Side-chain replacements in a minibinder against a FecR protein domain-containing protein

The target was a FecR protein domain-containing protein from Filimonas zeae, possibly a single domain of it.

Target sequence: MFTSCSQPGFAYKGKIPRPVKNITLNDSSSVWLQKDTRITTADAYPQKRELEIDGDLFMDVPDNSTPLIIRTRLLKLTVNGKAAFRVIAFAKEDGEEVQVINGHILVDKNYESPFNEQDTLRNNQMVMINKTIDLMEKEKFDATDLAAWRAALK

Starting minibinder sequence: DRRPSVSLTLTVPVDEEALRAGNEEALEVQREAYREIREAWREVRASGARDGRLEVRLGGDRLVLENMSWSEAFRAVVSFLLRFVRRLLQ

Predicted complex (target, then binder):
Amino acid sequence: MFTSCSQPGFAYKGKIPRPVKNITLNDSSSVWLQKDTRITTADAYPQKRELEIDGDLFMDVPDNSTPLIIRTRLLKLTVNGKAAFRVIAFAKEDGEEVQVINGHILVDKNYESPFNEQDTLRNNQMVMINKTIDLMEKEKFDATDLAAWRAALK
Amino acid sequence: DRRPSVSLTLTVPVDEEALRAGNEEALEVQREAYREIREAWREVRASGARDGRLEVRLGGDRLVLENMSWSEAFRAVVSFLLRFVRRLLQ
Repeated sequence: MFTSCSQPGFAYKGKIPRPVKNITLNDSSSVWLQKDTRITTADAYPQKRELEIDGDLFMDVPDNSTPLIIRTRLLKLTVNGKAAFRVIAFAKEDGEEVQVINGHILVDKNYESPFNEQDTLRNNQMVMINKTIDLMEKEKFDATDLAAWRAALK
Repeated sequence: DRRPSVSLTLTVPVDEEALRAGNEEALEVQREAYREIREAWREVRASGARDGRLEVRLGGDRLVLENMSWSEAFRAVVSFLLRFVRRLLQ
């Protein structure tokens, strides 16, 4: 039996699970993936800064003059500059959400809709969407718990 | 904790004929119902109450929001509306 010493300092006590994988993209973005999560970059990434997400992940995106385009089943996100945010967007589910600690993220629907609900997420804001009633809502987001979870990661 | 408890009851009027049409008009009715509930929930949360509670009545159906995050409330309200519409169309 043995104990890994790399984790004695994980002090987070909330309900967000510890991620199952951490990767660094070729634009230096850090990504922490939860279970059953897939991220797919464009063939020419990072020259073409586009990717797709199916699942639950957190991104820490460094400053960059080229916007990062992220697509989920229901959302298109345009990340302008430095940002730290969580995307919960399982393709099998009827709803998705994005939780922003800091950054500037333009949010659009990634499907044809008669309702024009485009919005911008800034610090401590979130968006929730449901496909069946075709509704996207922005709200204030208390990022304290998410930030504590993030701080507890290496 | 010296903060008062707040309990509100909201009755949401809906155009059931519009809902039975099953088109964009039905979506707009559902979206308006959602917004009315959200506004009431915002009032409860803004009250500063220790134990804020919102009971929603829509037709013969009831939903209670209590001790919920925005994510939880959003999902609960959407599910409630979808269940109501499903029952109405039977």

None of these binders was made or assayed, and all structures and effects on binding are computed predictions.

Step 1. Arg75Ile, in the binder's third helix, was predicted to leave binding essentially unchanged. The arginine had formed a salt bridge with target Glu97, whereas isoleucine found no lasting partner. That charge pair therefore appeared dispensable. The starting design remained the baseline, the best design so far, on which each step was built.

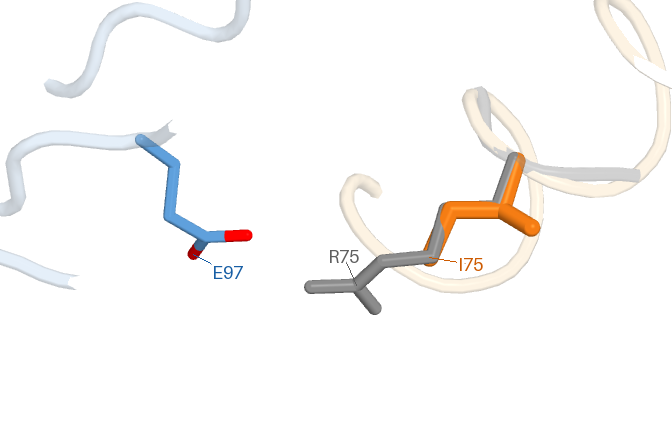
Arg75Ile beside target Glu97, with the old side chain in gray, the new one in orange and target residues in blue. Each close-up shows one of several predicted models, with close polar atoms joined by dashes; only those that persist from model to model count as bonds in the text.

Step 2. Arg31Asp, in the second helix, and Phe74Val, in the third, together gave a large predicted loss. Binder Arg31 had rested against target Phe115 and Leu135, paired with Glu117 and hydrogen-bonded to the Asp134 backbone, despite the like charge of nearby target Lys109. Binder Phe74 had covered target Met128, Ile129, Asn130 and Glu137. The variant could not be placed reliably on the target. Charge reversal near Glu117 and removal of the ring were both plausible causes, and the pair was discarded.

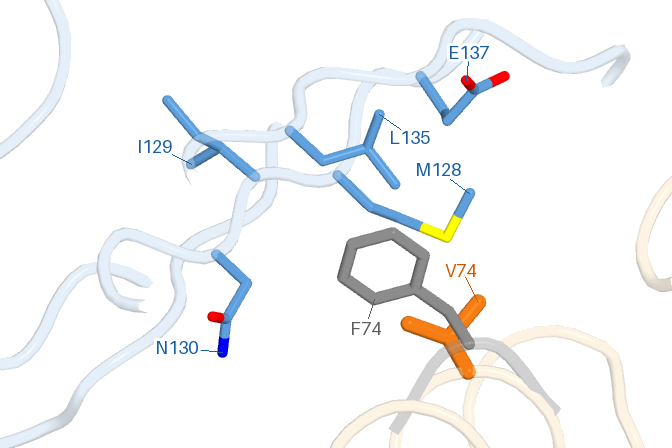
Phe74Val near target Met128, Ile129, Asn130, Leu135 and Glu137, with the variant laid onto the earlier design's pose.

Step 3. Phe74Leu alone was computed to be roughly neutral. Leucine kept target Met128 and Asn130 but no longer reached Ile129 or Glu137. Meanwhile binder Arg31 and Tyr34 picked up contact with target Ile133, which may have compensated for the smaller side chain. The baseline was unchanged.

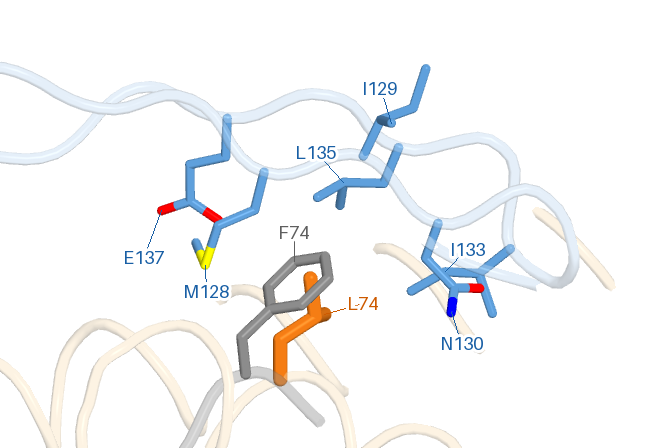
Phe74Leu among target Met128, Ile129, Asn130, Ile133, Leu135 and Glu137.

Step 4. Tyr34Thr, in the second helix, combined with Phe74Leu was predicted to destabilize the complex severely. Binder Tyr34 had lain across target Leu135 and Glu137. In the variant the binder moved, Thr34 met target Ile133 instead, Leu74 touched Met128 and Leu135, and binder Arg42 lost its salt bridge to target Glu139. Since Phe74Leu had been tolerated on this same baseline, suspicion fell on the loss of the tyrosine, alone or together with the loss of the other ring. Neither replacement was kept.

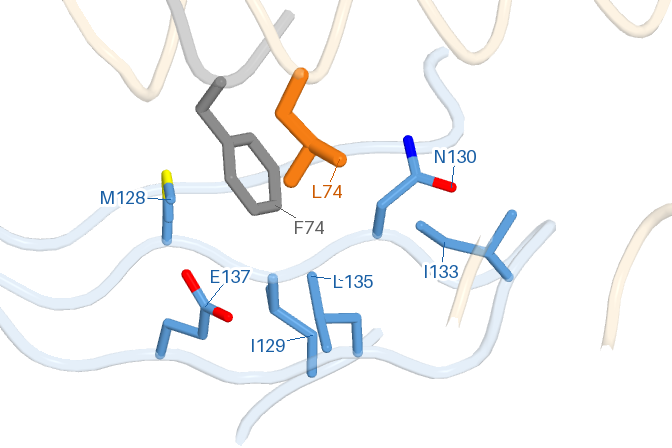
Phe74Leu in the double variant, with target Met128, Ile129, Asn130, Ile133, Leu135 and Glu137.

Step 5. Val78Ile, in the third helix, was predicted to boost binding. Isoleucine met the same target residues as valine, Asn130 and Ile133, while binder Leu82 lost touch with Ile133. With no new partner to account for the gain, a reasonable inference was that the extra carbon filled the existing space better while preserving the branched, nonpolar character. This variant became the baseline.

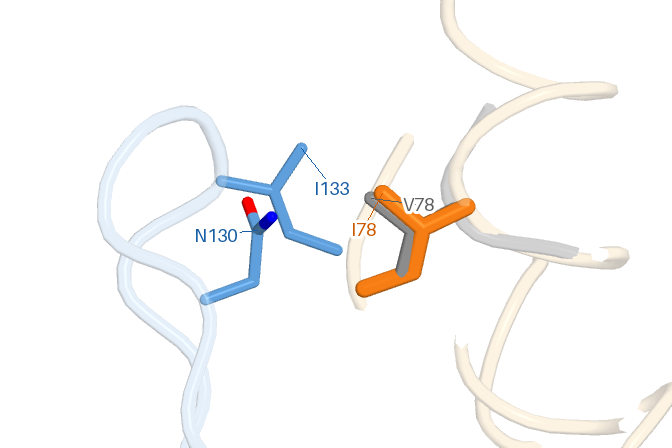
Val78Ile against target Asn130 and Ile133.

Step 6. Arg42Val, in the second helix, and Phe74Ile were jointly computed to be highly unfavorable. Valine could not replace the arginine's salt bridge with target Glu139 and made no persistent contact. Binder Phe74 had spanned target Met128, Ile129, Asn130, Leu135 and Glu137, but isoleucine reached only Met128. A charge pair and a broad contact surface disappeared together, so their contributions could not be separated. Both replacements were dropped.

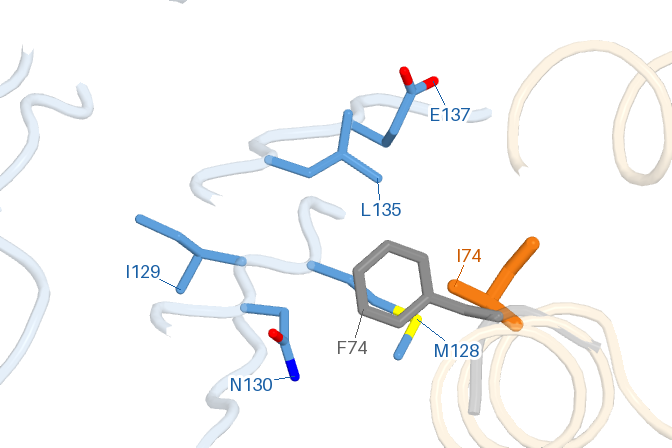
Phe74Ile with target Met128, Ile129, Asn130, Leu135 and Glu137.

Step 7. Pairing Arg31Met with Phe74Trp was predicted to diminish binding sharply. Methionine only grazed target Ile133, giving up the arginine's contacts with Phe115 and Leu135, its salt bridge and its backbone hydrogen bond. Tryptophan retained target Met128, Ile129 and Asn130 but, despite its size, lost Leu135 and Glu137. The missing polar group or a poorly fitting ring could each have been responsible, and the baseline stood.

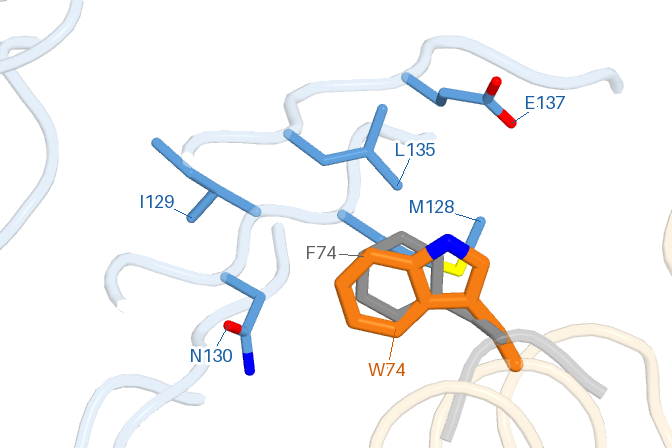
Phe74Trp with target Met128, Ile129, Asn130, Leu135 and Glu137.

Step 8. Tyr34Gln on its own produced a large predicted loss. Glutamine left the tyrosine's site on target Leu135 and Glu137, touching Ile133 and hydrogen-bonding to the Thr132 backbone as the binder settled into a different position. Binder Ile37 and Trp41 gained contacts, but Leu27 and Gln30 lost theirs around target Phe115 and Ile133. Together with step 4, this suggested that the broad ring held the helix in register in a way that smaller polar side chains could not. Tyr34 was retained.

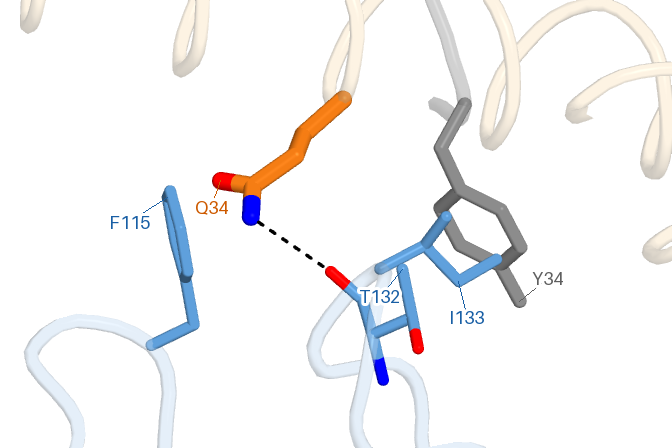
Tyr34Gln near target Phe115, Thr132 and Ile133, with the old binder laid onto the new pose.

Step 9. Arg38His, in the second helix, was predicted to stabilize the complex. Arginine had formed salt bridges with target Glu137 and Glu139, whereas histidine lay against both and hydrogen-bonded to Glu139. Binder Trp70 also gained contact with target Met126 and a hydrogen bond to the Lys140 backbone, and binder Arg35 reached target Leu135. The compact ring may have let neighboring residues seat more closely while still offering a polar partner to this acidic strand. His38 entered the baseline.

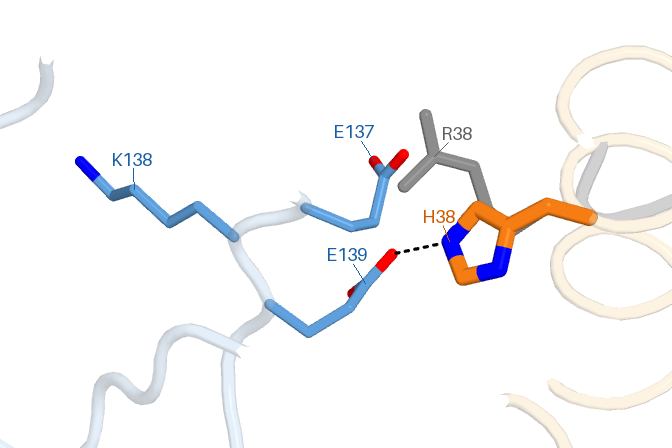
Arg38His beside target Glu137, Lys138 and Glu139.

Step 10. Phe74Leu, applied to the baseline that now carried Ile78 and His38, was computed to be strongly unfavorable. Leucine kept only target Met128, losing Ile129, Asn130 and Leu135. Binder Arg35 also lost its salt bridges to target Glu117 and Glu137 and its contact with Leu135. The same replacement had been neutral in step 3, so the revised interface apparently had less freedom to adjust around a smaller side chain. Phe74 stayed.

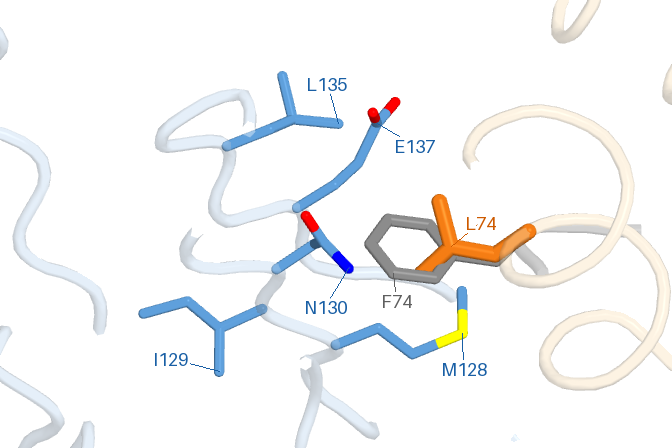
Phe74Leu with target Met128, Ile129, Asn130, Leu135 and Glu137.

Step 11. A predicted loss followed Trp70Asn, in the third helix. Asparagine preserved the tryptophan's contacts with target Met128 and Glu139, and even the hydrogen bond to the Lys140 backbone, but did not reach Met126. Binder Arg35 also parted from target Leu135 and Glu137. The hydrogen bond thus seemed insufficient without the large indole surface against the methionines, and the replacement was not adopted.

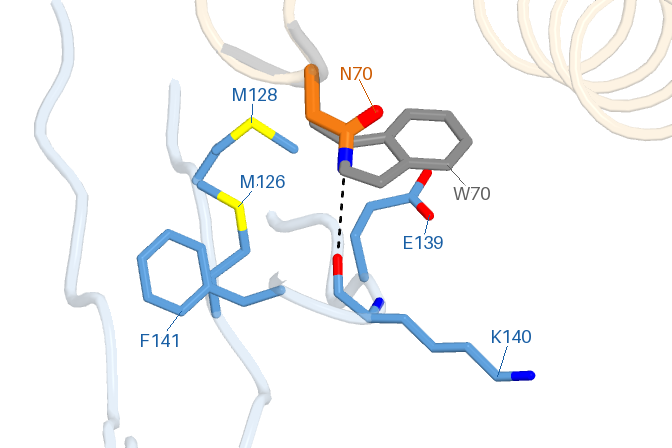
Trp70Asn near target Met126, Met128, Glu139, Lys140 and Phe141.

Step 12. Arg42His was predicted to diminish binding. In this baseline, binder Arg42 had paired with both target Glu137 and Glu139, whereas the shorter, mostly uncharged histidine only brushed Glu139. Unlike position 38, one helical turn away, this site appeared to need the reach and charge of arginine, which was kept.

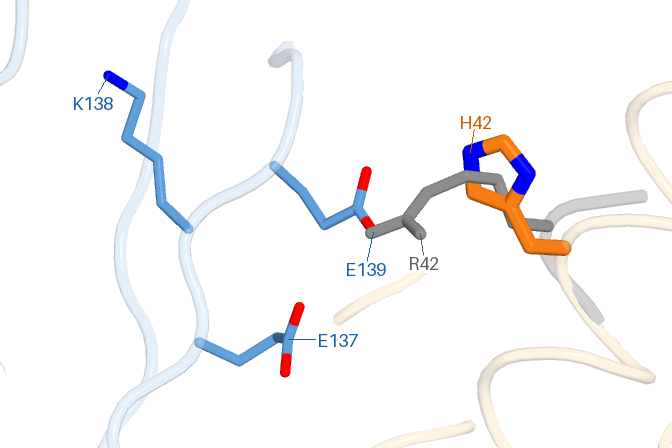
Arg42His beside target Glu137, Lys138 and Glu139.

Step 13. Leu27Ile, in the second helix, made no appreciable difference to predicted binding. Leucine had touched target Phe115 and Ile133, and its isomer kept only Ile133. This nonpolar site seemed to tolerate a change in branching, but the baseline kept leucine.

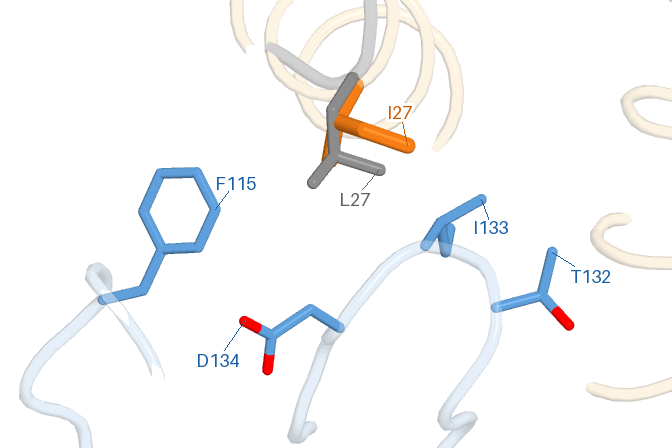
Leu27Ile near target Phe115, Thr132, Ile133 and Asp134.

Step 14. Ala21Arg, in the first helix, together with Arg31Gln gave a predicted gain. Position 21 had no lasting target contact before or after. Binder Gln31 kept the contacts with target Phe115 and Leu135 and hydrogen-bonded to the backbones of both Ile133 and Asp134. It gave up the Glu117 salt bridge but also removed the like charge near target Lys109. Elsewhere, binder Glu24 reached target Phe115 and binder Arg45 reached target Phe10. A neutral amide plausibly suited this site of exposed backbone and mixed charge, although neither replacement was examined alone. Both were carried forward.

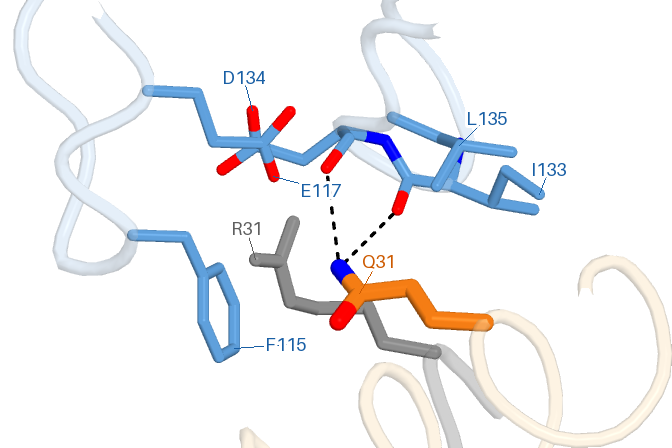
Arg31Gln among target Phe115, Glu117, Ile133, Asp134 and Leu135.

Step 15. His38Arg with Gly52Lys, in the binder's second strand, was computed to be about neutral. Arginine traded the histidine's hydrogen bond and contact with target Glu139 for a salt bridge to Glu137. Glycine had skimmed target Phe10, and lysine made no regular contact. Binder Trp70 lost the interactions gained in step 9, yet without an evident penalty. The advantage of histidine may therefore have depended on context, or been offset by Lys52. The baseline did not change.

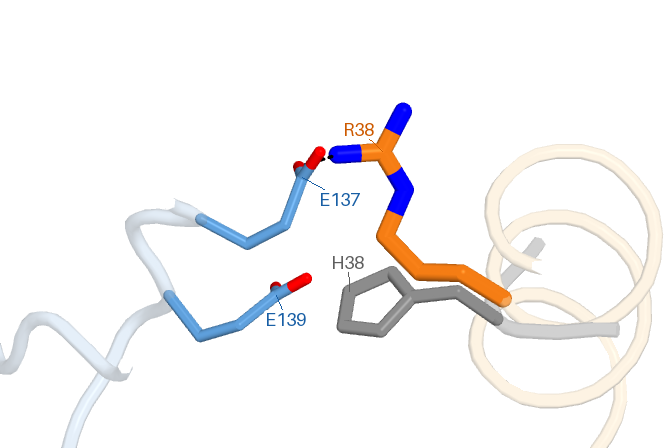
His38Arg beside target Glu137 and Glu139.

Step 16. Val44Tyr, in the second helix, was predicted to destabilize the complex greatly. Valine had rested against target Phe10, but tyrosine made no sustained target contact. Binder Trp70 lost its hydrogen bond to the target's Lys140 backbone, while binder Arg42 gained a salt bridge to target Glu137. These changes hardly explained so large an effect, though the bulky ring may have been difficult to accommodate. Val44 was retained.

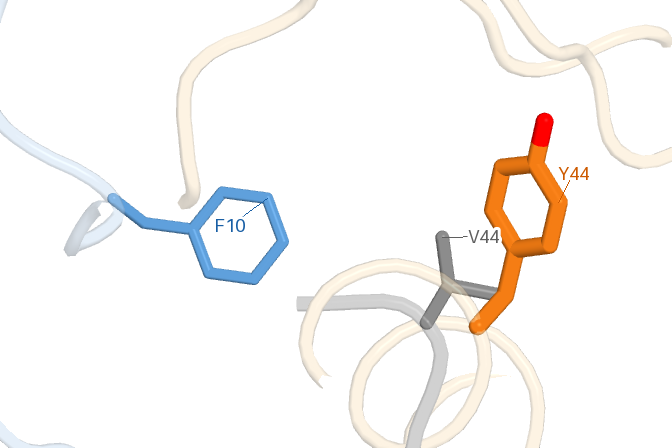
Val44Tyr near target Phe10.

Step 17. Predicted binding was about the same after Gln30Met, in the second helix. Both side chains lay against target Ile133, suggesting that this contact needed neither the amide nor a more hydrophobic group. Binder Arg45 lost touch with target Phe10, and the variant was not taken forward.

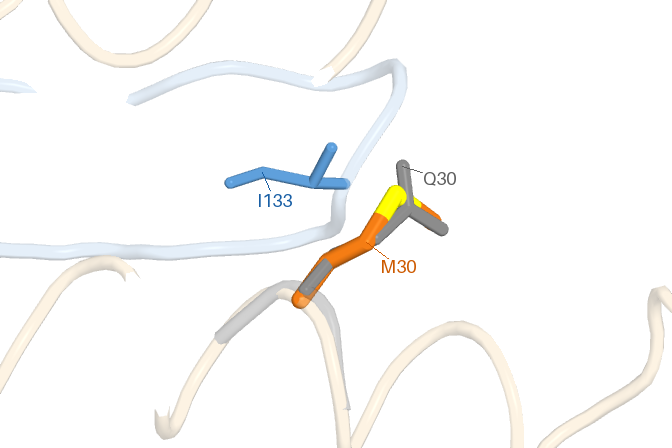
Gln30Met against target Ile133.

Step 18. Trp41Met, also in the second helix, brought neither a clear predicted gain nor a loss. The tryptophan's contact with target Phe10 disappeared, as did that of binder Arg45, and binder His38 no longer lay against target Glu139. Contact with Phe10 thus appeared to contribute little, and the baseline was kept.

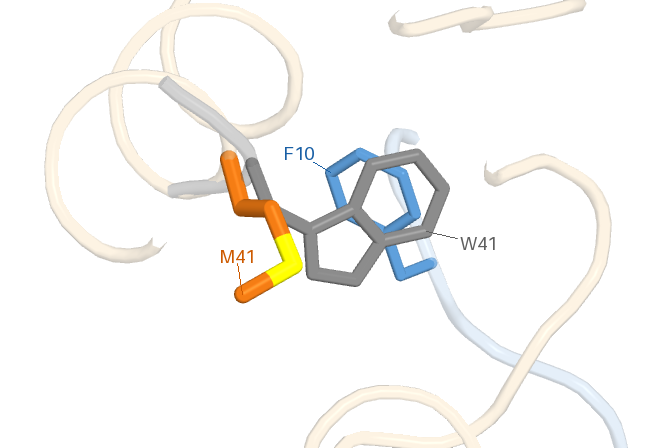
Trp41Met near target Phe10.

The best design overall was the baseline from step 14, carrying Ala21Arg, Arg31Gln, Arg38His and Val78Ile. It showed a large predicted gain over the starting design, and its interface was modelled with confidence.

Final sequence: DRRPSVSLTLTVPVDEEALRRGNEEALEVQQEAYREIHEAWREVRASGARDGRLEVRLGGDRLVLENMSWSEAFRAVISFLLRFVRRLLQ

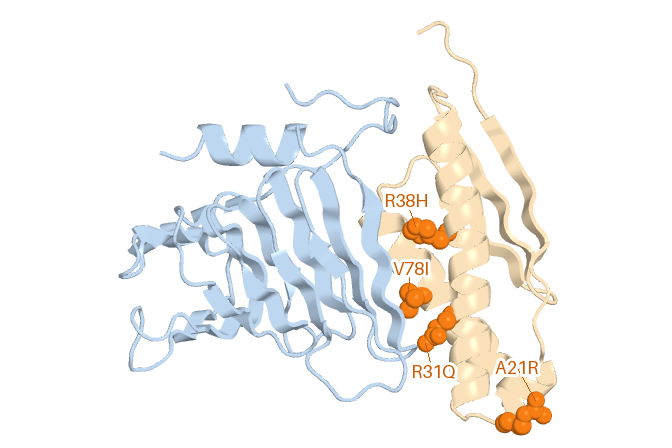
The whole final complex, with the target in pale blue, the binder in pale orange and the side chains that differ from the start as orange spheres.

Overall, the predictions favored a binder whose second and third helices covered the target surface from Met126 to Glu139 and the loop around Phe115. Aromatic binder residues carried much of this interface: Tyr34 over target Leu135 and Glu137, Trp70 over Met126 and Met128, and Phe74 over Met128 to Asn130. Binder position 78 did better with isoleucine than valine against target Asn130 and Ile133. The acidic target pair Glu137 and Glu139 favored a long, positive side chain at binder position 42 and a polar partner at 38, where histidine was preferred in at least one context. At binder position 31, the favored design had a glutamine bonded to the target backbone, although its benefit was not separated from that of Arg21.

Binder positions 27, 30, 41 and 75 tolerated the replacements tried. The predictions argued against shrinking the rings at 34 and 70, or at 74 once Ile78 and His38 were present, against shortening and neutralizing Arg42, and against placing a bulky ring at 44.